Q: What surface does this nanobody cover on its target, a ferredoxin from Rhodobacterales?

Target sequence: MFIIITDKPGEYSSELDANVQPVESWKYIFYGKQQATFTIGEVTSEDARIKIIDAQDASCVNSVPSKFFGDFSDIEAARAEINELIHFSDIDARLEKV

Starting nanobody: QVQLVESGGGLVQAGGSLRLSCAASRRSGRIYTMAWFRQAPGKEREFVAKINLWTGYPTYGDSVKGRFTISRDNAEYLVYLQMDSLKPEDTAVYYCAADHDFFAPESEESYKYWGQGTQVTVSS

The predicted pose of the binder on its target:
């Protein structure tokens, strides 16, 4: 089972639980500027949680159950969802594999 | 396609609290951002707060930061706005908004779906 974790520079980062194994990451580039990083992770326990850490105040942490980040049966489904997330109605939006 | 229904508005004294709710129809898993805007009589709509339904990450307008809290229900397309330390200046119709954009900004033009609004009145 796979999930999608997001980091947004200047706003928040995501800290992975030991029960989530990172598989691949993609930079979202919008008009030449990185807007986010998406990481596909494999969940090894249903008890996995992701910590969302505020970029301006590291003591502001939101612990979120992994199920809120998706429930993808294979990596191709997770990749397809990343494409949906970036909403490409604009002409200069792309993904760069990390 | 997506319908939004607000509730929880009412009359409250300054310094008091209210909690607004917004329920979205469960037609599709493609709503990623929900927000609250407000409009006082004779004024333009003002951004209040937004939440990413995926990460739970909230963003607040400057006039409400520290007093209002946006949150989501764990299981559903249900968003709350907890309003504390209310002031007469917070009197407005509060609108729920939603969009497919994962990174929807803080401007009303960026939201496709809107609720009917709920009146909040703060008396001095």
């Amino acid at each position: 089972m796979f999930i999608i974790i997001t980091d947004k520079p200047g706003e928040y980062s995501s800290e992975l639980d030991a029960n989530v194994q990172p598989v691949e990451s993609w930079k979202y580039i919008f008009y030449g500027k990185q807007q986010a990083t998406f990481t596909i992770g494999e969940v090894t326990s249903e008890d996995a949680r992701i910590k969302i850490i505020d970029a301006q105040d590291a003591s502001c942490v939101n612990s979120v159950p992994s199920k809120f980040f998706g429930d993808f049966s294979d990596i191709e489904a997770a990749r397809a969802e990343i494409n949906e997330l970036i909403h490409f109605s604009d002409i200069d939006a792309r993904l760069e594999k990390v | 396609q997506v319908q939004l229904v607000e509730s929880g508005g009412g009359l409250v004294q300054a310094g008091g609290s209210l909690r607004l709710s917004c329920a979205a129809s469960r037609r599709s898993g493609r709503i990623y951002t929900m927000a609250w805007f407000r409009q006082a009589p004779g004024k333009e709509r003002e951004f209040v707060a937004k939440i990413n339904l995926w990460t739970g990450y909230p963003t607040y307008g400057d006039s409400v930061k520290g007093r209002f809290t946006i949150s989501r229900d764990n299981a559903e397309y249900l968003v709350y706005l907890q309003m504390d330390s209310l002031k007469p200046e917070d009197t407005a119709v509060y609108y729920c908004a939603a969009d497919h954009d994962f990174f929807a900004p803080e401007s009303e033009e960026s939201y496709k779906y809107w609720g009917q609004g709920t009146q909040v009145t703060v008396s001095s």

A: It covers parts of several strands and helices, where aromatic and aliphatic side chains mix with charged ones. Structures and outcomes here are computed rather than measured, with each effect reflecting how a model rates the predicted interface. Numbering runs sequentially along each chain, not by an antibody scheme.

In CDR1, binder Y32 hydrogen-bonds to target E81. In CDR2, W54 lies against target I4 and F69, while T55 and Y57 meet target Y12. In CDR3, F102 touches target T6 and L85, and F103 sits among target K8, Y28, A36 and F38.

Q: Call the best design so far the template. What does Y57H+D101N do?

A: Predicted binding is stronger, and this becomes the template. H57 keeps tyrosine's hydrogen bonds to target D54 and the E11 backbone, and adds contact with target I52. N101 sheds a negative charge and rests on target F88. Binder K50 also gains a salt bridge to target E11, although binder E106 now sits near that same acid. Either substitution could be responsible.

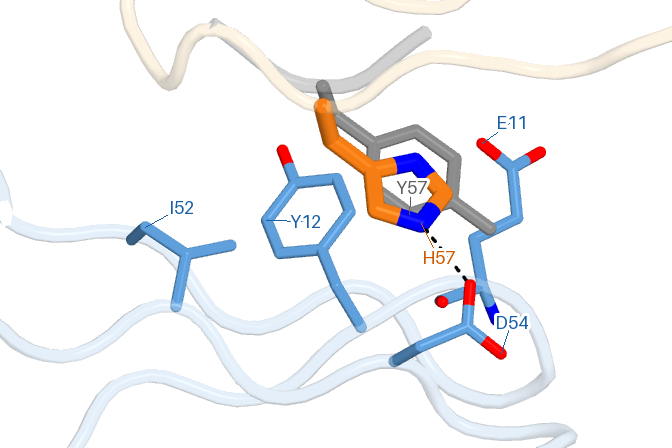
Y57H beside target E11, Y12, I52 and D54, with the old side chain gray, the new one orange and target residues blue. In every panel, a dashed line is a polar contact in that particular model; a bond that most other predictions lack is treated as absent in the text.

Q: What about Y32F+T55M+N101R+F103R?

A: It is computed to be unfavorable. The complex cannot be modelled reliably, so explanations rest on the old contacts. F32 lacks the hydroxyl that bonded to target E81, and R103 brings a charge to a largely nonpolar patch beside target K8, plausibly a poor match.

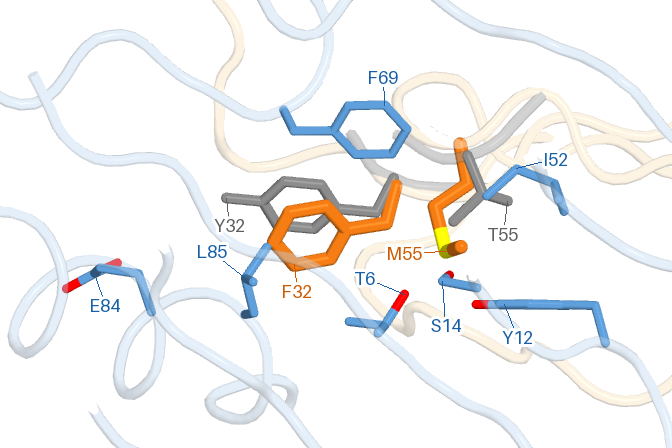
T55M and Y32F overlaid on the template pose, with target Y12, I52, F69 and L85.

Q: And R30L+Y32L+T55M?

A: Predicted binding is much weaker, with no dependable placement of the binder. Leucines in CDR1 can supply neither R30's salt bridge nor Y32's hydrogen bond to target E81, so that acid may be left without a partner.

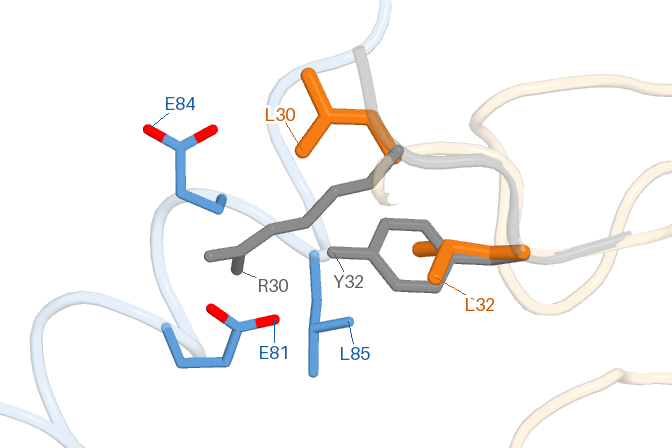
R30L and Y32L overlaid on the template pose, near target E81, E84 and L85.

Q: How does S28G+T55N+H57F+F102L fare?

A: It is predicted to bind far more tightly, and all four substitutions enter the template. N55 hydrogen-bonds to target Y12 and reaches target F69, while binder N52 also bonds to that tyrosine. F57 gives up histidine's hydrogen bonds but still covers target E11, Y12 and D54.

The smaller L102 leaves target T6 and F38 and makes a backbone-to-backbone hydrogen bond with target L85, as binder N101 bonds to the target I86 backbone. Position 28 makes no lasting contact before or after. Better seating of CDR2 and CDR3 is a reasonable inference, though no single substitution can take the credit.

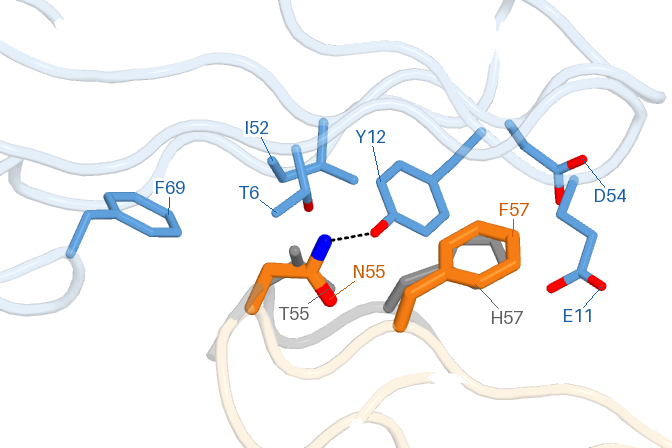
T55N and H57F with target E11, Y12, I52, D54 and F69.

Q: What comes of S110R+K112R?

A: Predicted binding is essentially unchanged, so the template stays. Neither CDR3 position had a steady contact. R110 now meets target F30 and R112 remains free, while binder F103 loses contact with target I86.

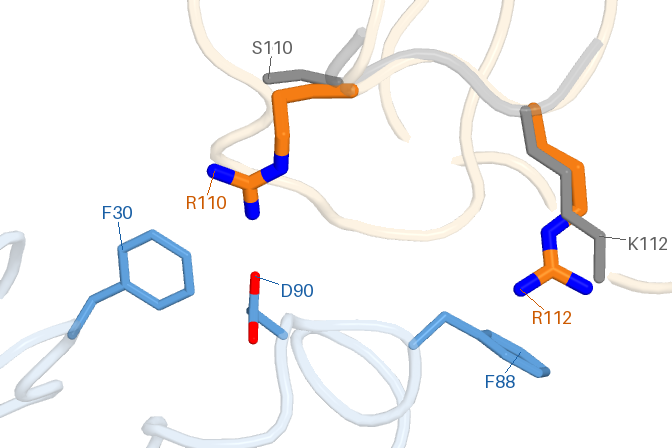
S110R and K112R with target F30, F88 and D90.

Q: How about N55I+L102F?

A: The calculation strongly disfavors it and yields no trustworthy arrangement. Isoleucine cannot reproduce N55's side-chain hydrogen bond to target Y12, and restoring the larger F102 might disturb the backbone pairing with target L85.

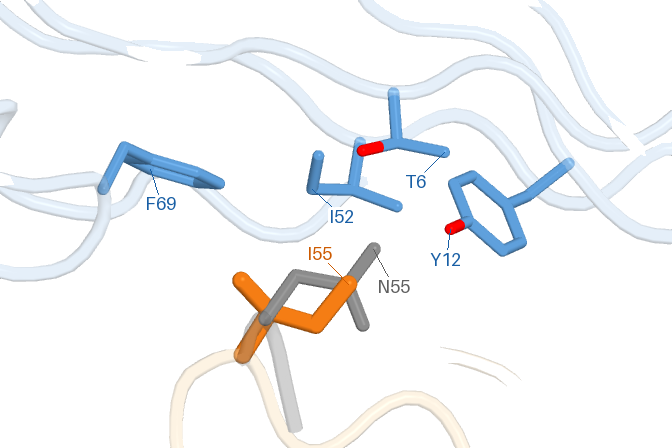
N55I with target T6, Y12, I52 and F69.

Q: What does R30H+Y32L do?

A: It is expected to reduce affinity sharply. H30 only grazes target E84, and L32 retains just target L85, so both CDR1 links to target E81 disappear. Binder N101 also loses its bond to the target I86 backbone. These missing polar contacts probably contribute.

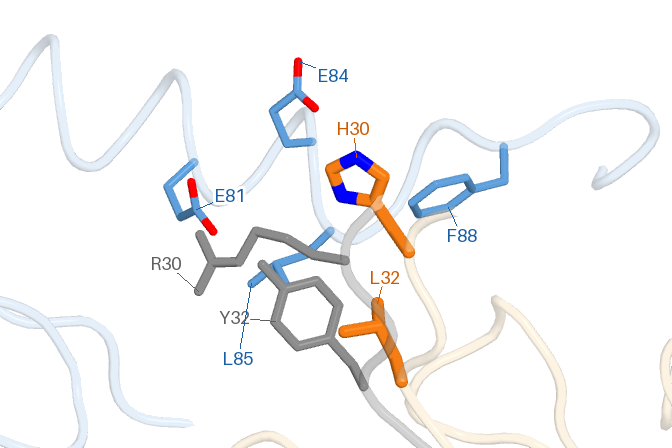
Y32L and R30H with target E81, E84, L85 and F88.

Q: And the step with R30H+F57D+T59R?

A: This variant is predicted to bind far more weakly, and its geometry is uncertain. It removes the arginine paired with target E81 and puts an acid at binder position 57, where target E11 and D54 could repel it. T59 had only brushed target E11.

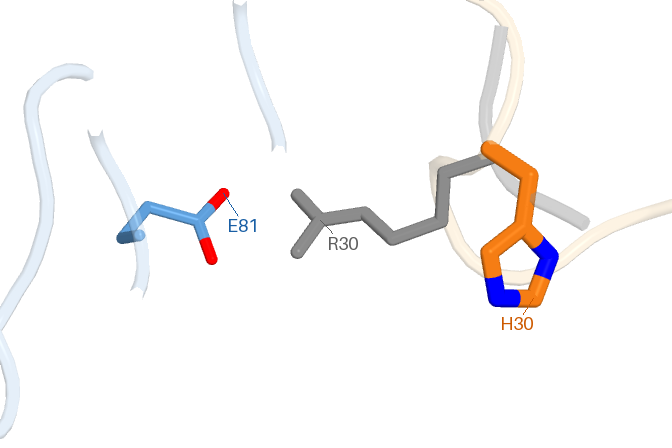
R30H overlaid on the template pose, beside target E81.

Q: What happens with N52I+W54I+F57H+F103W?

A: It is computed to be highly unfavorable, with no reliable new contacts to inspect. Isoleucine side chains cannot replace the hydrogen bonds from N52 to target Y12 or from W54 to the target I4 backbone. Tryptophan may also be too bulky for F103's site.

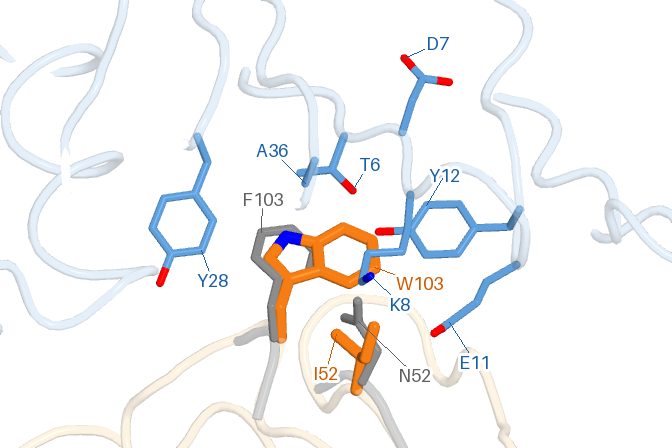
F103W and N52I overlaid on the template pose, with target K8, Y12, Y28 and A36.

Q: What about N52T+L102T+F103L?

A: Predicted binding is again much weaker, and the model cannot settle on a complex. In the template, F103 spans target T6, K8, Y28, A36, F38 and I86, a surface leucine may not fill. The shorter T52 may also fail to reach target Y12.

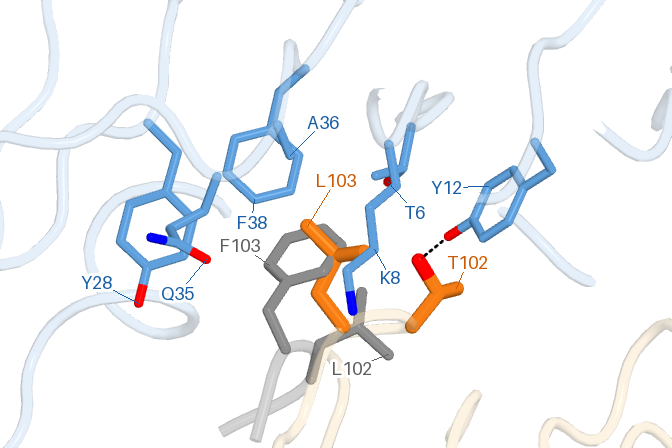
F103L and L102T with target T6, K8, Y28, A36 and F38.

Q: How does F57G+T59N+E106N come out?

A: It is strongly disfavored by the calculation, which leaves the binder's position unresolved. Removing E106's charge near target E11 might seem helpful, but glycine also strips away the ring covering target E11, Y12 and D54 and could loosen CDR2. Any benefit from the charge change is hidden.

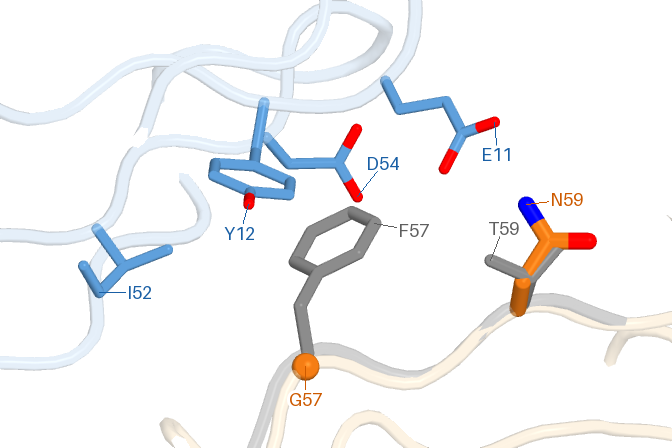
F57G and T59N overlaid on the template pose, with target E11, Y12, I52 and D54.

Q: And N101I+F103Y?

A: This pair is expected to reduce affinity greatly. No credible binding mode emerges. N101 had hydrogen-bonded to target Y28 and the I86 backbone, a role unsuited to isoleucine, and the added hydroxyl at binder position 103 may fit poorly among mostly nonpolar neighbors.

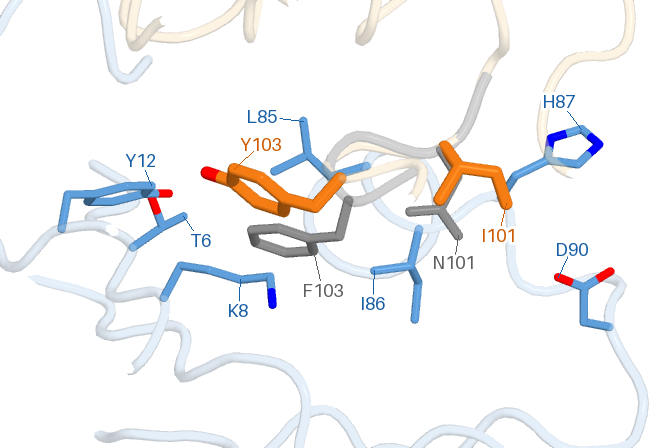
F103Y and N101I overlaid on the template pose, with target T6, K8, I86 and H87.

Q: What is the effect of R30K+Y32V?

A: Predicted binding is weaker. K30 preserves the salt bridge to target E81, while V32 keeps target L85 but loses tyrosine's other contacts. In CDR2, N52 and W54 lose their hydrogen bonds to target Y12 and I4, suggesting that CDR1 changes can shift the neighboring loop's fit.

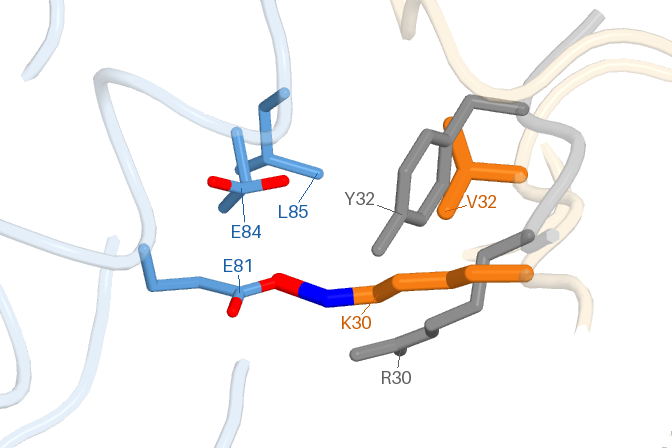
Y32V and R30K with target E81, E84 and L85.

Q: What about N101Y+L102D?

A: The variant is predicted to bind much more weakly and cannot be placed with confidence. Aspartate would put a charge against nonpolar target L85, and tyrosine may be too large to reproduce N101's bonds to target Y28 and I86.

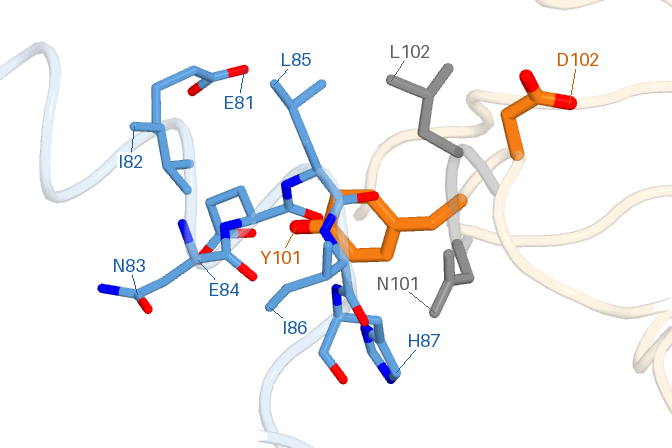
N101Y and L102D overlaid on the template pose, along target E81 through H87.

Q: And L102Y+E106Y?

A: It is computed to be very unfavorable, and the modelled complex is unreliable. A ring at binder position 102 could upset the backbone bond to target L85. Whether removing E106's charge near target E11 helps remains unknown.

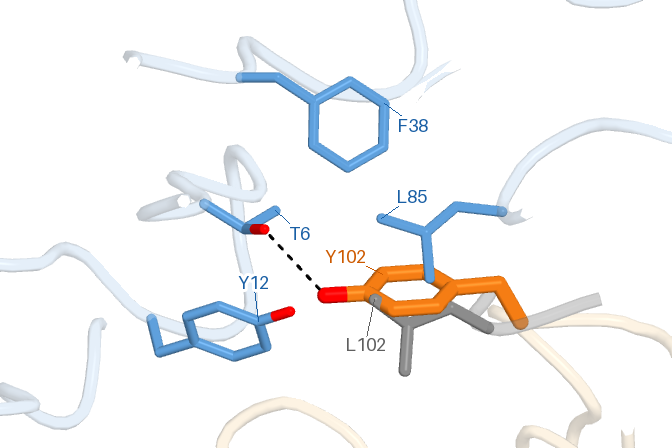
L102Y with target T6, Y12, F38 and L85.

Q: How does G56N+F57H+N101D+S110A fare?

A: The calculation disfavors it. H57 regains hydrogen bonds to target E11 and D54, while D101 keeps the bond to target Y28 but loses the one to the target I86 backbone, perhaps because aspartate lacks an amide donor. Binder positions 56 and 110 stay out of steady contact. Added hydrogen bonds at one site evidently guarantee no overall gain.

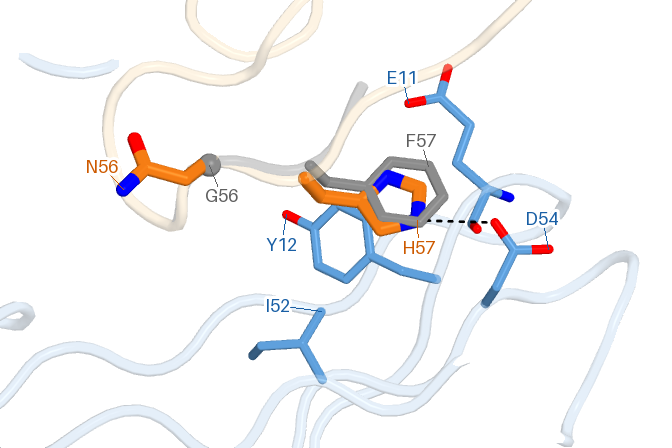
F57H and G56N with target E11, Y12, I52 and D54.

Q: What does Y32F+W54L+T59L+N101F do?

A: Predicted binding is far weaker, with no convincing docked structure. These nonpolar replacements remove the groups that hydrogen-bonded to target E81, I4, Y28 and I86. Leucine would probably also cover less of target F69 and its neighbors than W54 does.

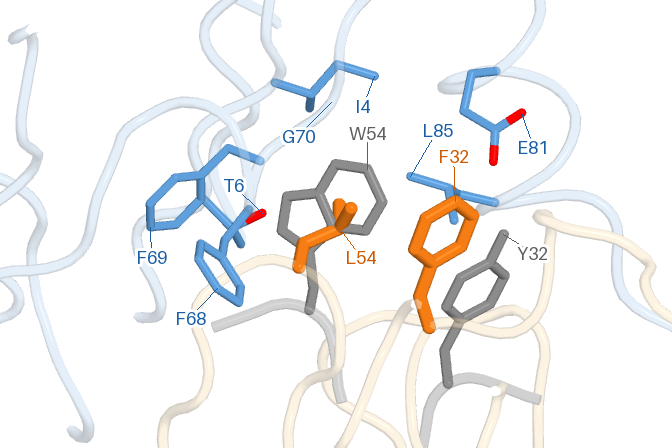
W54L and Y32F with target I4, F69, E81 and L85.

Q: What about N55T+N101D+L102F+F103L?

A: It is expected to reduce affinity substantially, and its contacts cannot be read reliably. Three substitutions restore starting residues at positions bonded to target Y12, Y28, I86 and L85, while the fourth removes F103's ring. Both CDR2 and CDR3 may lose their fit.

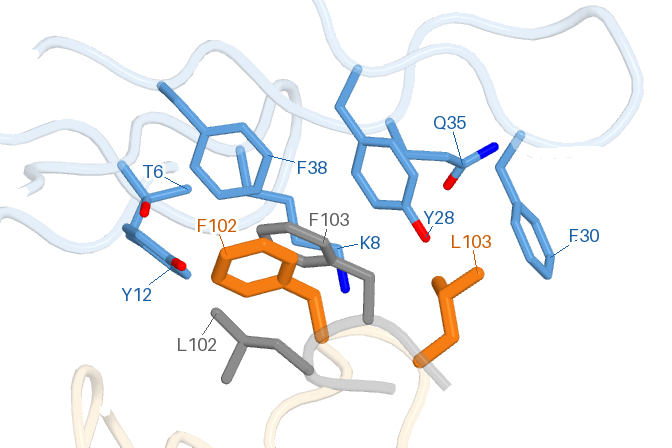
F103L and L102F with target T6, K8, Y28, F30 and F38.

Q: And Y32M+S110R+K112R?

A: This is predicted to bind more tightly and becomes the template. M32 gives up the hydrogen bond to target E81 but stays against target L85. Binder R110 and P105 now lie against target Y31, and N101 hydrogen-bonds to it, leaving target I86. Binder F103 adds target F30, while R112 just skims target S89.

The arginines alone made no clear difference, which points to Y32M, by itself or together with them. Its local contacts do not explain the gain, though flexible methionine may let CDR3 settle differently.

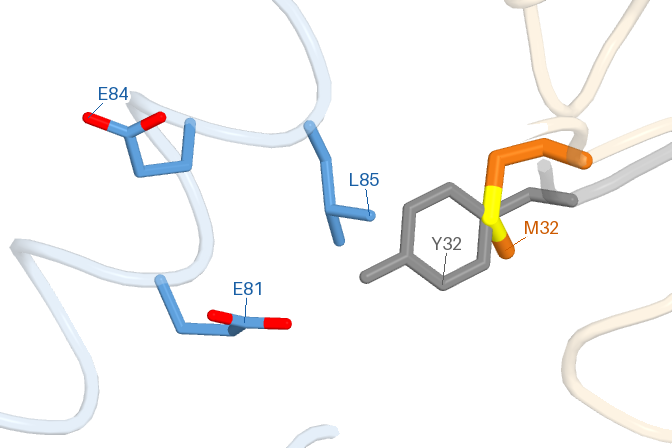
Y32M with target E81, E84 and L85.

Q: Which design is best overall?

A: This latest template, whose predicted binding is far stronger than at the start and whose interface is modelled with confidence. It carries S28G+Y32M+T55N+Y57F+D101N+F102L+S110R+K112R.

Final sequence: QVQLVESGGGLVQAGGSLRLSCAASRRGGRIMTMAWFRQAPGKEREFVAKINLWNGFPTYGDSVKGRFTISRDNAEYLVYLQMDSLKPEDTAVYYCAADHNLFAPESEERYRYWGQGTQVTVSS

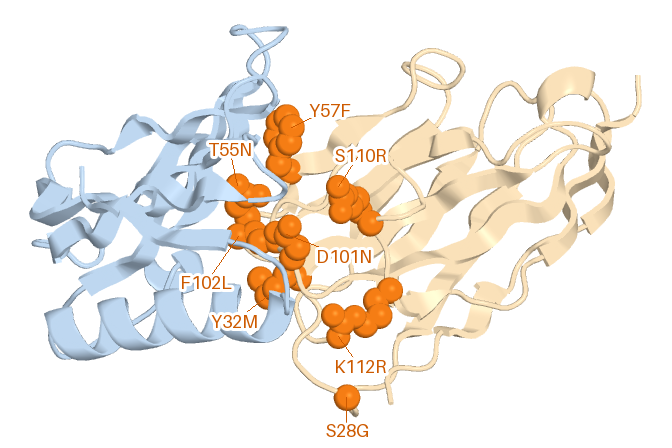
The whole final complex, with the target pale blue, the binder pale orange and side chains that differ from the start as orange spheres.

Q: So what does this target want from a binder?

A: The predictions favor aromatic anchors surrounded by compact polar side chains. Binder W54 covers target I4 and F69, binder F57 lies over target Y12 and I52, and binder F103 fills the patch around target Y28, A36 and F38. Asparagines at binder positions 52 and 55 bond to target Y12, and another at 101 bonds to target Y31. Positive charges at binder R30 and K50 pair with target E81 and E11, respectively.

Against target L85, methionine is favored at binder position 32 alongside R110 and R112, so the original tyrosine's hydrogen bond appears dispensable. Leucine is the preferred residue at binder position 102, although its contact with target L85 does not persist in the final model.

The predictions disfavor combinations that replace binder R30, W54 or F103, swap those asparagines for nonpolar side chains, put glycine or an acid at 57, or put a ring or an acid at 102. Because these substitutions came in groups, each warning about a single position remains an inference.